Mutating a minibinder against a YokE-like PH domain

The target is a YokE-like PH domain-containing protein from Bacillales.

Target sequence: MSSVKNQVKHVLYEGETIIECLSCSLVAHFCLAPHPGFFAATNKRLLFYGIPASGTTKDLVEEFAYINITSIEEKRGITGRHIHMYYNQDLYKFQQIQGMNMFDFMAAVKEKMCMFAASAKERYPVG

Starting binder sequence: PRENLSPAERRLERLMRRLRGAYFDLQDYADDNVSDLDAAQEALSLFEAVSADEVEAMTDEEFERSYRELVERARRILGI

Predicted starting complex, target first:
Amino acid sequence: MSSVKNQVKHVLYEGETIIECLSCSLVAHFCLAPHPGFFAATNKRLLFYGIPASGTTKDLVEEFAYINITSIEEKRGITGRHIHMYYNQDLYKFQQIQGMNMFDFMAAVKEKMCMFAASAKERYPVG
Amino acid sequence: PRENLSPAERRLERLMRRLRGAYFDLQDYADDNVSDLDAAQEALSLFEAVSADEVEAMTDEEFERSYRELVERARRILGI
Repeated sequence: MSSVKNQVKHVLYEGETIIECLSCSLVAHFCLAPHPGFFAATNKRLLFYGIPASGTTKDLVEEFAYINITSIEEKRGITGRHIHMYYNQDLYKFQQIQGMNMFDFMAAVKEKMCMFAASAKERYPVG
Repeated sequence: PRENLSPAERRLERLMRRLRGAYFDLQDYADDNVSDLDAAQEALSLFEAVSADEVEAMTDEEFERSYRELVERARRILGI
């Protein structure tokens, strides 16, 4: 767990801190094989840091702005625990989740979604 | 933003999204209906093996054939 946070630190912005982090795999539309990595909720964004596949040297880094997350929910099935996230109308699935902090992770993400939604209203006042 | 993609990039994204849609549908089906984890993993692995480079190289006819074959094989593994 501590080495996970250290690897993710290399892609964080100044002033960005990790609040909660999960080890899991991402299934993205550009690669159907689940990509192992670390799913981090930070004070600024939701971030997936993927470990390079065998035979490649490039890290996969996917960022998600909290304001653009339509929904995020835990689901369970025969293939394990999944997180289903709708982001700008696209479905993202995170699977092969490891760790005991799923509840805390989900709570942190949903709190940030609410905070960023409230801040957007202040920046663009609604009449 | 998706609006800045070239025509070739838009085509590839559309085809990969179709494959992912079928993959997600299969996974959802397996999670709801299948008790055999090995069968579920075998069926899903068929889709996981397909690369964007392979899809980009296909004609539309080759893609449609490959897509149908993947779905048929996956359904056969799951007994549907």

Every structure and binding outcome here is a computed prediction, with no experimental measurement behind it.

Does D31L/F47S weaken or strengthen binding to the target? It greatly weakens predicted binding, leaving no reliable bound structure. In the parent sequence, the best design so far, Asp31 on binder helix 1 rests against target Gly77 and hydrogen-bonds to Thr79 and the backbone of Ile78 and Thr79. Leucine's side chain cannot make those bonds. Binder Phe47, which grazes target Leu32, also changes, so either mutation could be responsible.

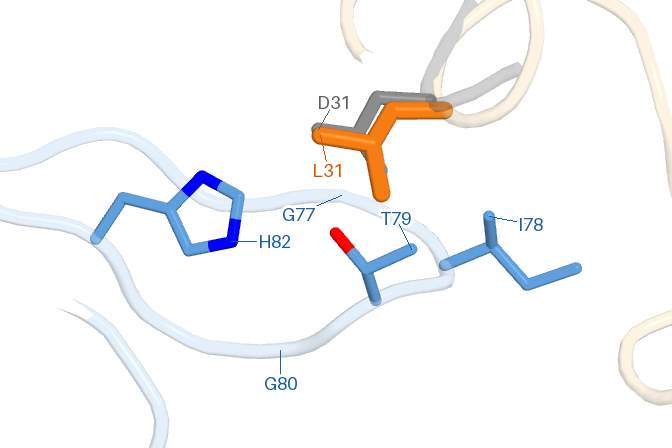
D31L laid onto the parent's pose near target Gly77, Ile78 and Thr79, with the old side chain gray, the new one orange and target residues blue. Each close-up shows one of several predicted models, with close polar atoms joined by dashes; the text goes by what most predictions agree on, which may be fewer bonds.

Does D28E loosen the binder's hold? Yes, the predicted hold is much looser, with no trustworthy placement. Asp28 on binder helix 1 forms a salt bridge with target Lys93. Glutamate keeps the charge but is one carbon longer, which suggests that reach matters here.

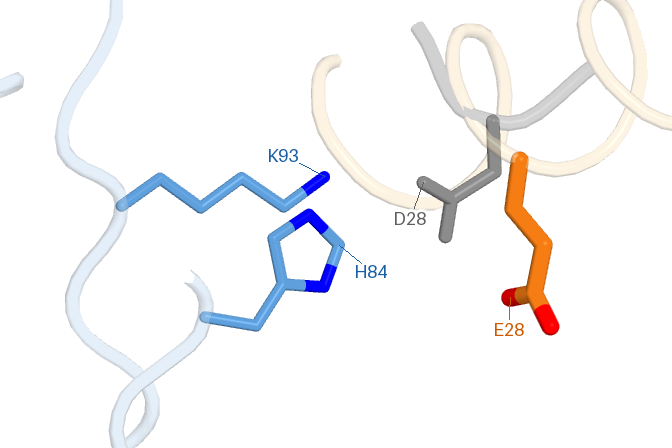
D28E with target His84 and Lys93.

How does D36Q alter the interaction? The predicted interaction is sharply diminished, and the binder's position becomes uncertain. Asp36, in a binder loop, only brushes target Ile78, so its contacts do not explain the loss.

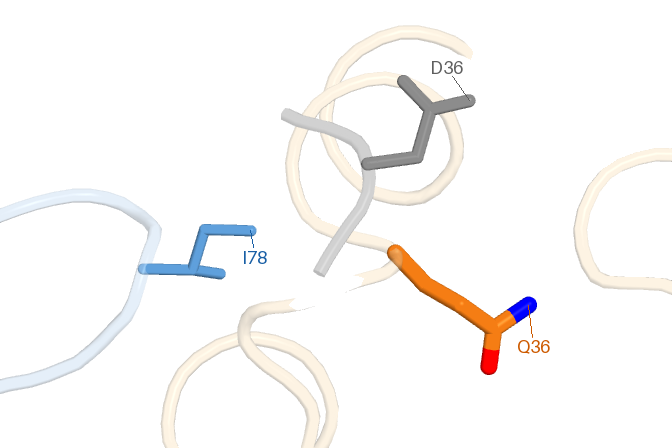
D36Q laid onto the parent's pose beside target Ile78.

Is binding weaker or stronger with L19Y? Weaker, the prediction says. On binder helix 1, leucine and tyrosine alike only graze target Leu32, and binder Tyr23 even gains contact with that residue. The contacts leave the decline unexplained.

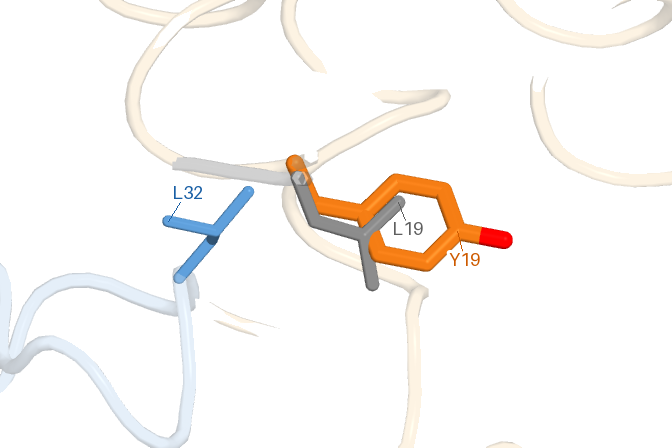
L19Y beside target Leu32.

Does M16H/D31Y reduce the hold on the target? Yes, the computed hold drops steeply, and no dependable complex emerges. Met16 on binder helix 1 lightly touches target His29, Phe30 and Leu32. At binder position 31, a bulky ring replaces the carboxylate that bonds to the target loop. That is a plausible cause, though the two mutations cannot be separated.

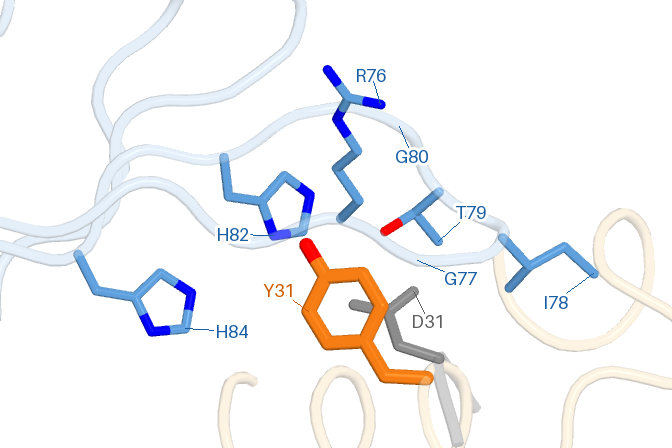
D31Y laid onto the parent's pose near target Gly77, Ile78, Thr79 and His82.

What does Q27I do to the interaction? It is predicted to diminish it greatly, with no credible docking. Gln27 on binder helix 1 lies against target His82 and hydrogen-bonds to Lys93 and Gln95. Isoleucine has no amide, so losing those bonds is a likely reason.

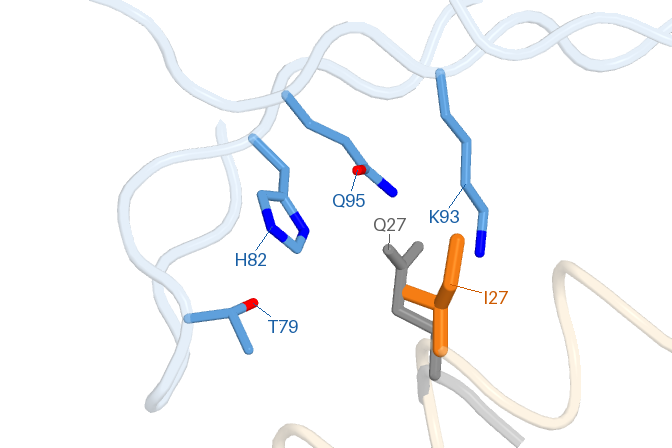
Q27I with target Thr79, His82, Lys93 and Gln95.

Does E13D/E56A weaken or strengthen binding? It strengthens predicted binding, and the variant becomes the parent sequence. Position 13 on binder helix 1 skims target His29 before and after, while position 56 on helix 3 makes no lasting target contact. The contacts reveal neither why the pair helps nor which mutation matters.

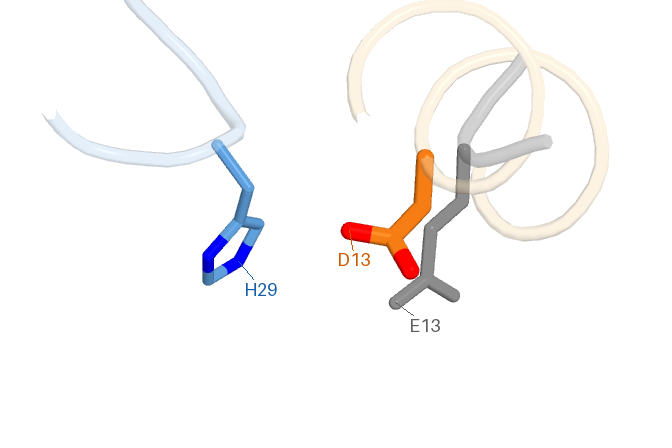
E13D beside target His29.

Does V34G/E72A make the hold less firm? No, the predicted hold becomes firmer, and both mutations join the parent sequence. Binder loop position 34 brushes target Ile78 either way, and position 72 on helix 4 has no steady contact. Elsewhere, binder Met16 settles against target Leu32 while binder Leu37 loses its packing with Ile78. Glycine may let the loop adjust, but this trial cannot isolate its effect.

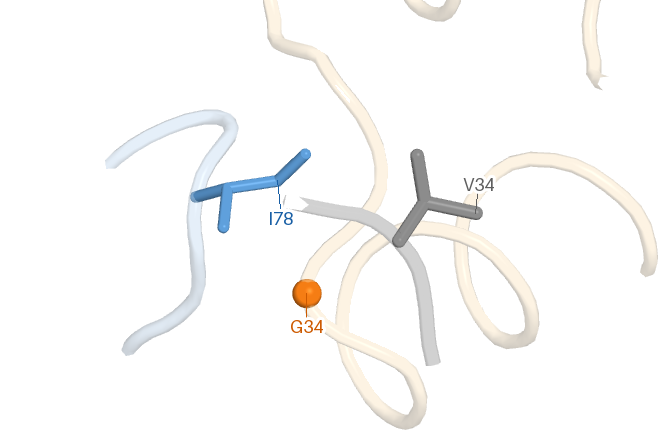
V34G beside target Ile78.

How does F47W/E48K change the interaction? It is greatly diminished in the prediction, which finds no reliable arrangement. On binder helix 2, Phe47 grazes target Leu32 and Glu48 rests on Ala33 and Pro34. The larger ring, the reversed charge or both may disturb this edge of the interface.

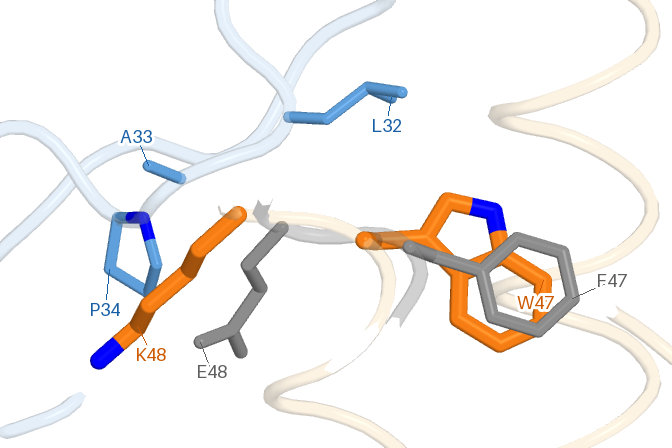
F47W/E48K laid onto the parent's pose near target Leu32, Ala33 and Pro34.

Does A30V/E48Y weaken binding or strengthen it? Modelled binding is far weaker. Binder Tyr48 keeps glutamate's contacts with target Ala33 and Pro34, and Val30 on helix 1 brushes target Thr79 as well as the Ile78 that alanine reaches. Binder Leu19, however, loses its packing against target Leu32. Added bulk may shift the helices, though these small changes hardly explain so large a drop.

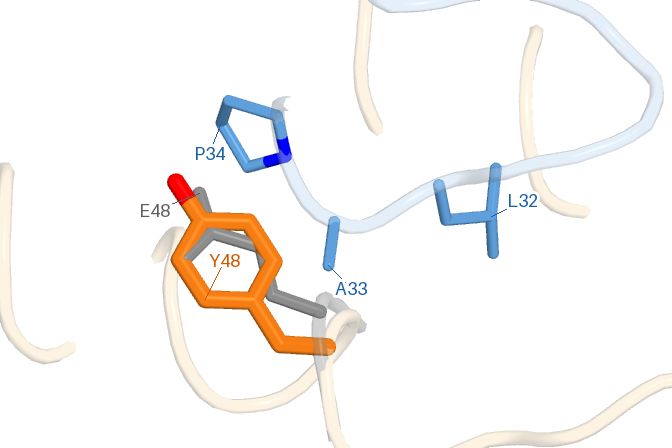
E48Y with target Leu32, Ala33 and Pro34.

Is the hold reduced by Y23F/D28E? Yes, severely, according to a prediction that cannot place the binder with confidence. Binder Tyr23, which lies against target Val27, loses its hydroxyl, and the salt-bridge partner of target Lys93 is lengthened again. D28E does comparable damage alone, so we learn little about Y23F.

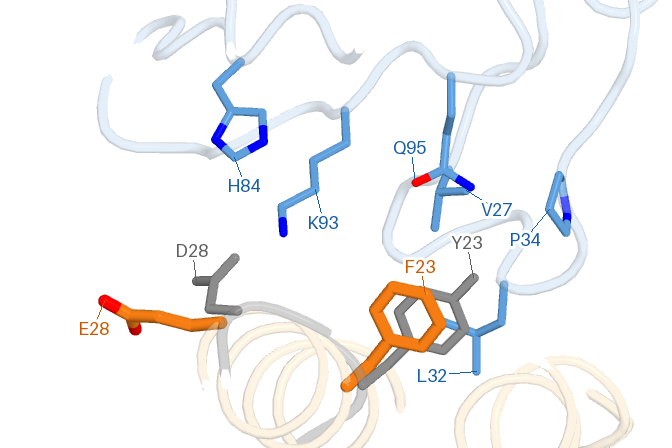
Y23F/D28E laid onto the parent's pose near target Val27, Leu32 and Lys93.

What becomes of the interaction with Q27L/E48S? The computed interaction falls off sharply, leaving the complex uncertain. Like isoleucine, leucine at binder position 27 cannot hydrogen-bond to target Lys93 and Gln95. This fits a need for the amide, but serine at 48 also offers less surface to target Ala33 and Pro34.

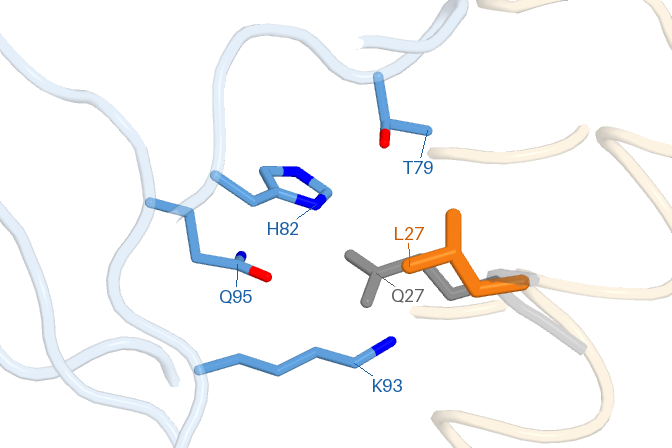
Q27L laid onto the parent's pose near target His82, Lys93 and Gln95.

Does D31S weaken or strengthen binding? It is predicted to weaken it greatly, again without a dependable bound structure. Here binder Asp31, which sits against target Gly77 and Thr79 and bonds to that loop, changes alone. Serine is polar but shorter and uncharged. Together with the leucine and tyrosine variants, this suggests that the loop needs the carboxylate's size and paired hydrogen-bond acceptors.

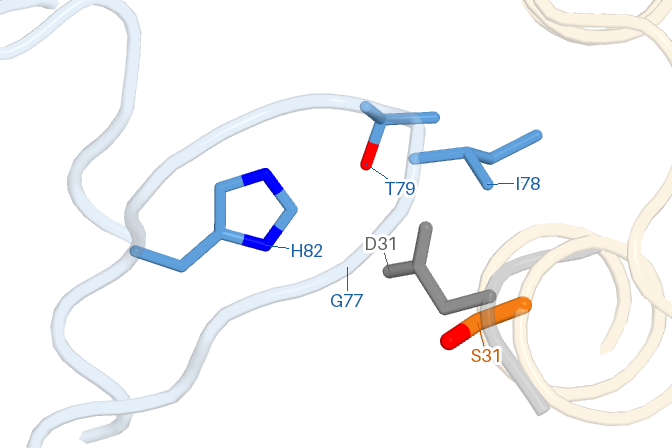
D31S laid onto the parent's pose near target Gly77, Ile78 and Thr79.

Does A40G lessen the hold? Yes, the expected hold is much reduced. Ala40 on binder helix 2 grazes target Ile78 and Thr79, whereas glycine reaches only Ile78. Binder Leu37 regains its packing with Ile78, but Gln27 loses contact with target His82 and Asp31 loses its hydrogen bonds to Thr79. The methyl group may steady the helix and so support its neighbours' contacts.

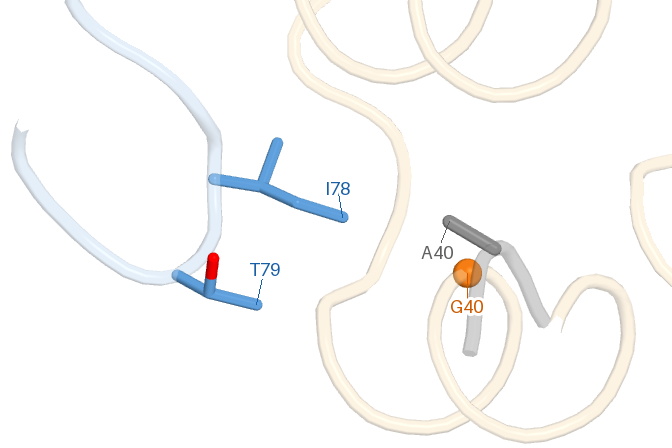
A40G with target Ile78 and Thr79.

How does S35E affect the interaction? The predicted interaction is heavily diminished, with no convincing placement. Binder Ser35 sits in a loop and only skims target Ile78, which explains little. Perhaps a longer, charged side chain upsets the loop's shape.

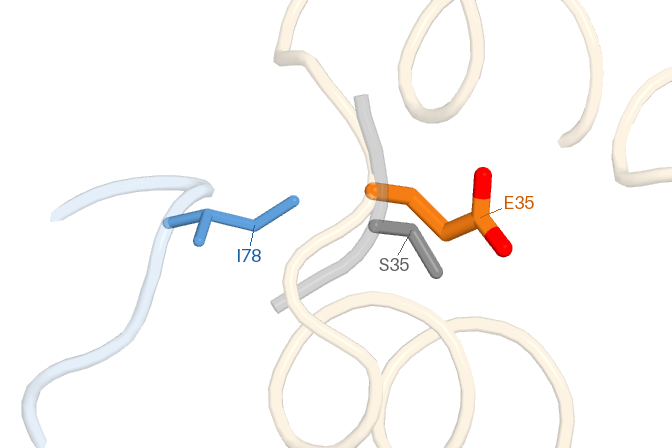
S35E laid onto the parent's pose beside target Ile78.

Is binding weakened or strengthened by F24T/F47L? It is weakened considerably in the prediction. Phe24 on binder helix 1 spans target Val27, Leu91 and Lys93, while threonine keeps only Leu91. Binder Leu47 grazes target Leu32 as phenylalanine does. Binder Met16 and Asp31 also lose packing against target Leu32 and Thr79, respectively. Losing the ring at 24 is the likelier cause, though it is not tested alone.

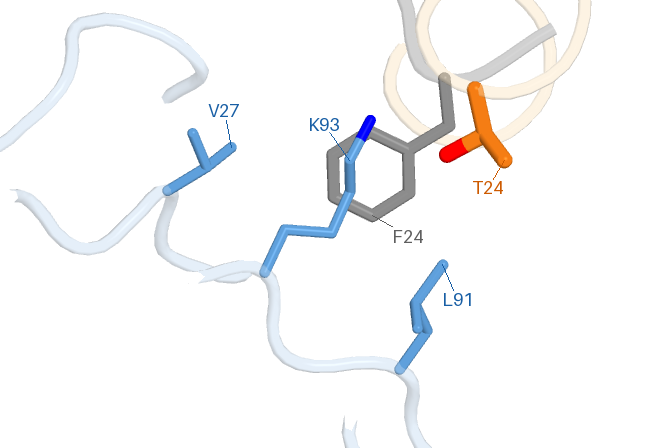
F24T with target Val27, Leu91 and Lys93.

Does G21D reduce how well the binder holds on? No, the predicted hold becomes firmer, and the mutation is kept. Position 21 on binder helix 1 has no lasting target contact with either residue, yet neighbouring Arg20 gains a salt bridge with target Asp90. Replacing a flexible glycine may steady the helix and help position that arginine.

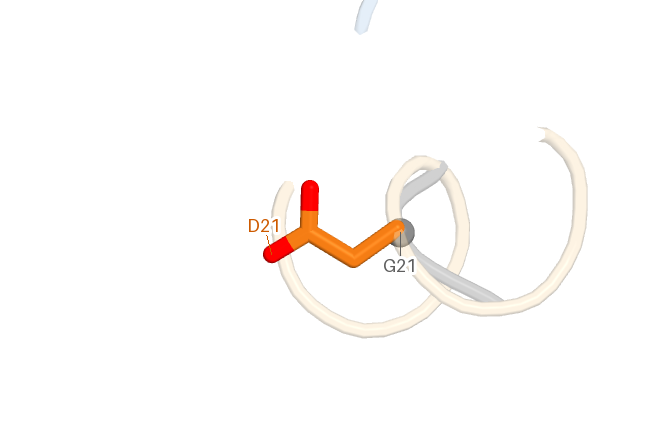
G21D, with no target residue close enough to be drawn.

The best design therefore carries E13D/G21D/V34G/E56A/E72A. Its predicted binding is far better than the starting binder's, and its interface is modelled with confidence.

Final binder sequence: PRENLSPAERRLDRLMRRLRDAYFDLQDYADDNGSDLDAAQEALSLFEAVSADEVAAMTDEEFERSYRELVARARRILGI

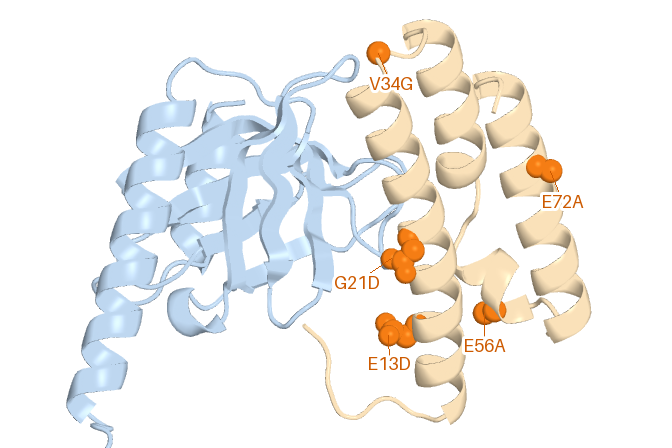
The final complex, with the target pale blue, the binder pale orange and side chains that differ from the start as orange spheres.

So what does this target want from a binder? The predictions favor an interface carried by helix 1, with short carboxylates at Asp28 for target Lys93 and at Asp31 for the Gly77 to Thr79 loop, and an amide at Gln27 for Lys93 and Gln95. They probably also favor a large hydrophobic ring at binder position 24, covering target Val27, Leu91 and Lys93.

Other contacts appear in the final model, though their separate contributions are less certain. Binder Arg17 and Arg20 pair with target Asp90, and binder Asp13 now hydrogen-bonds to His29. Binder Met16 and Leu19 cover target Leu32, Tyr23 meets Val27, Leu37 meets Thr79, and Glu48 rests on Ala33 and Pro34. At the binder's N-terminus, Pro1 touches target Tyr87 and Arg2 pairs with Glu62.

The predictions argue against lengthening binder Asp28, replacing Asp31, making position 27 hydrophobic, or putting tyrosine at 19 or glycine at 40. They also favor keeping Ser35 and Asp36 despite their faint contacts. Every variant at binder position 47 or 48 fares badly, but always alongside another mutation. The predicted gains come from positions with little or no target contact when mutated, with the central polar side chains left intact.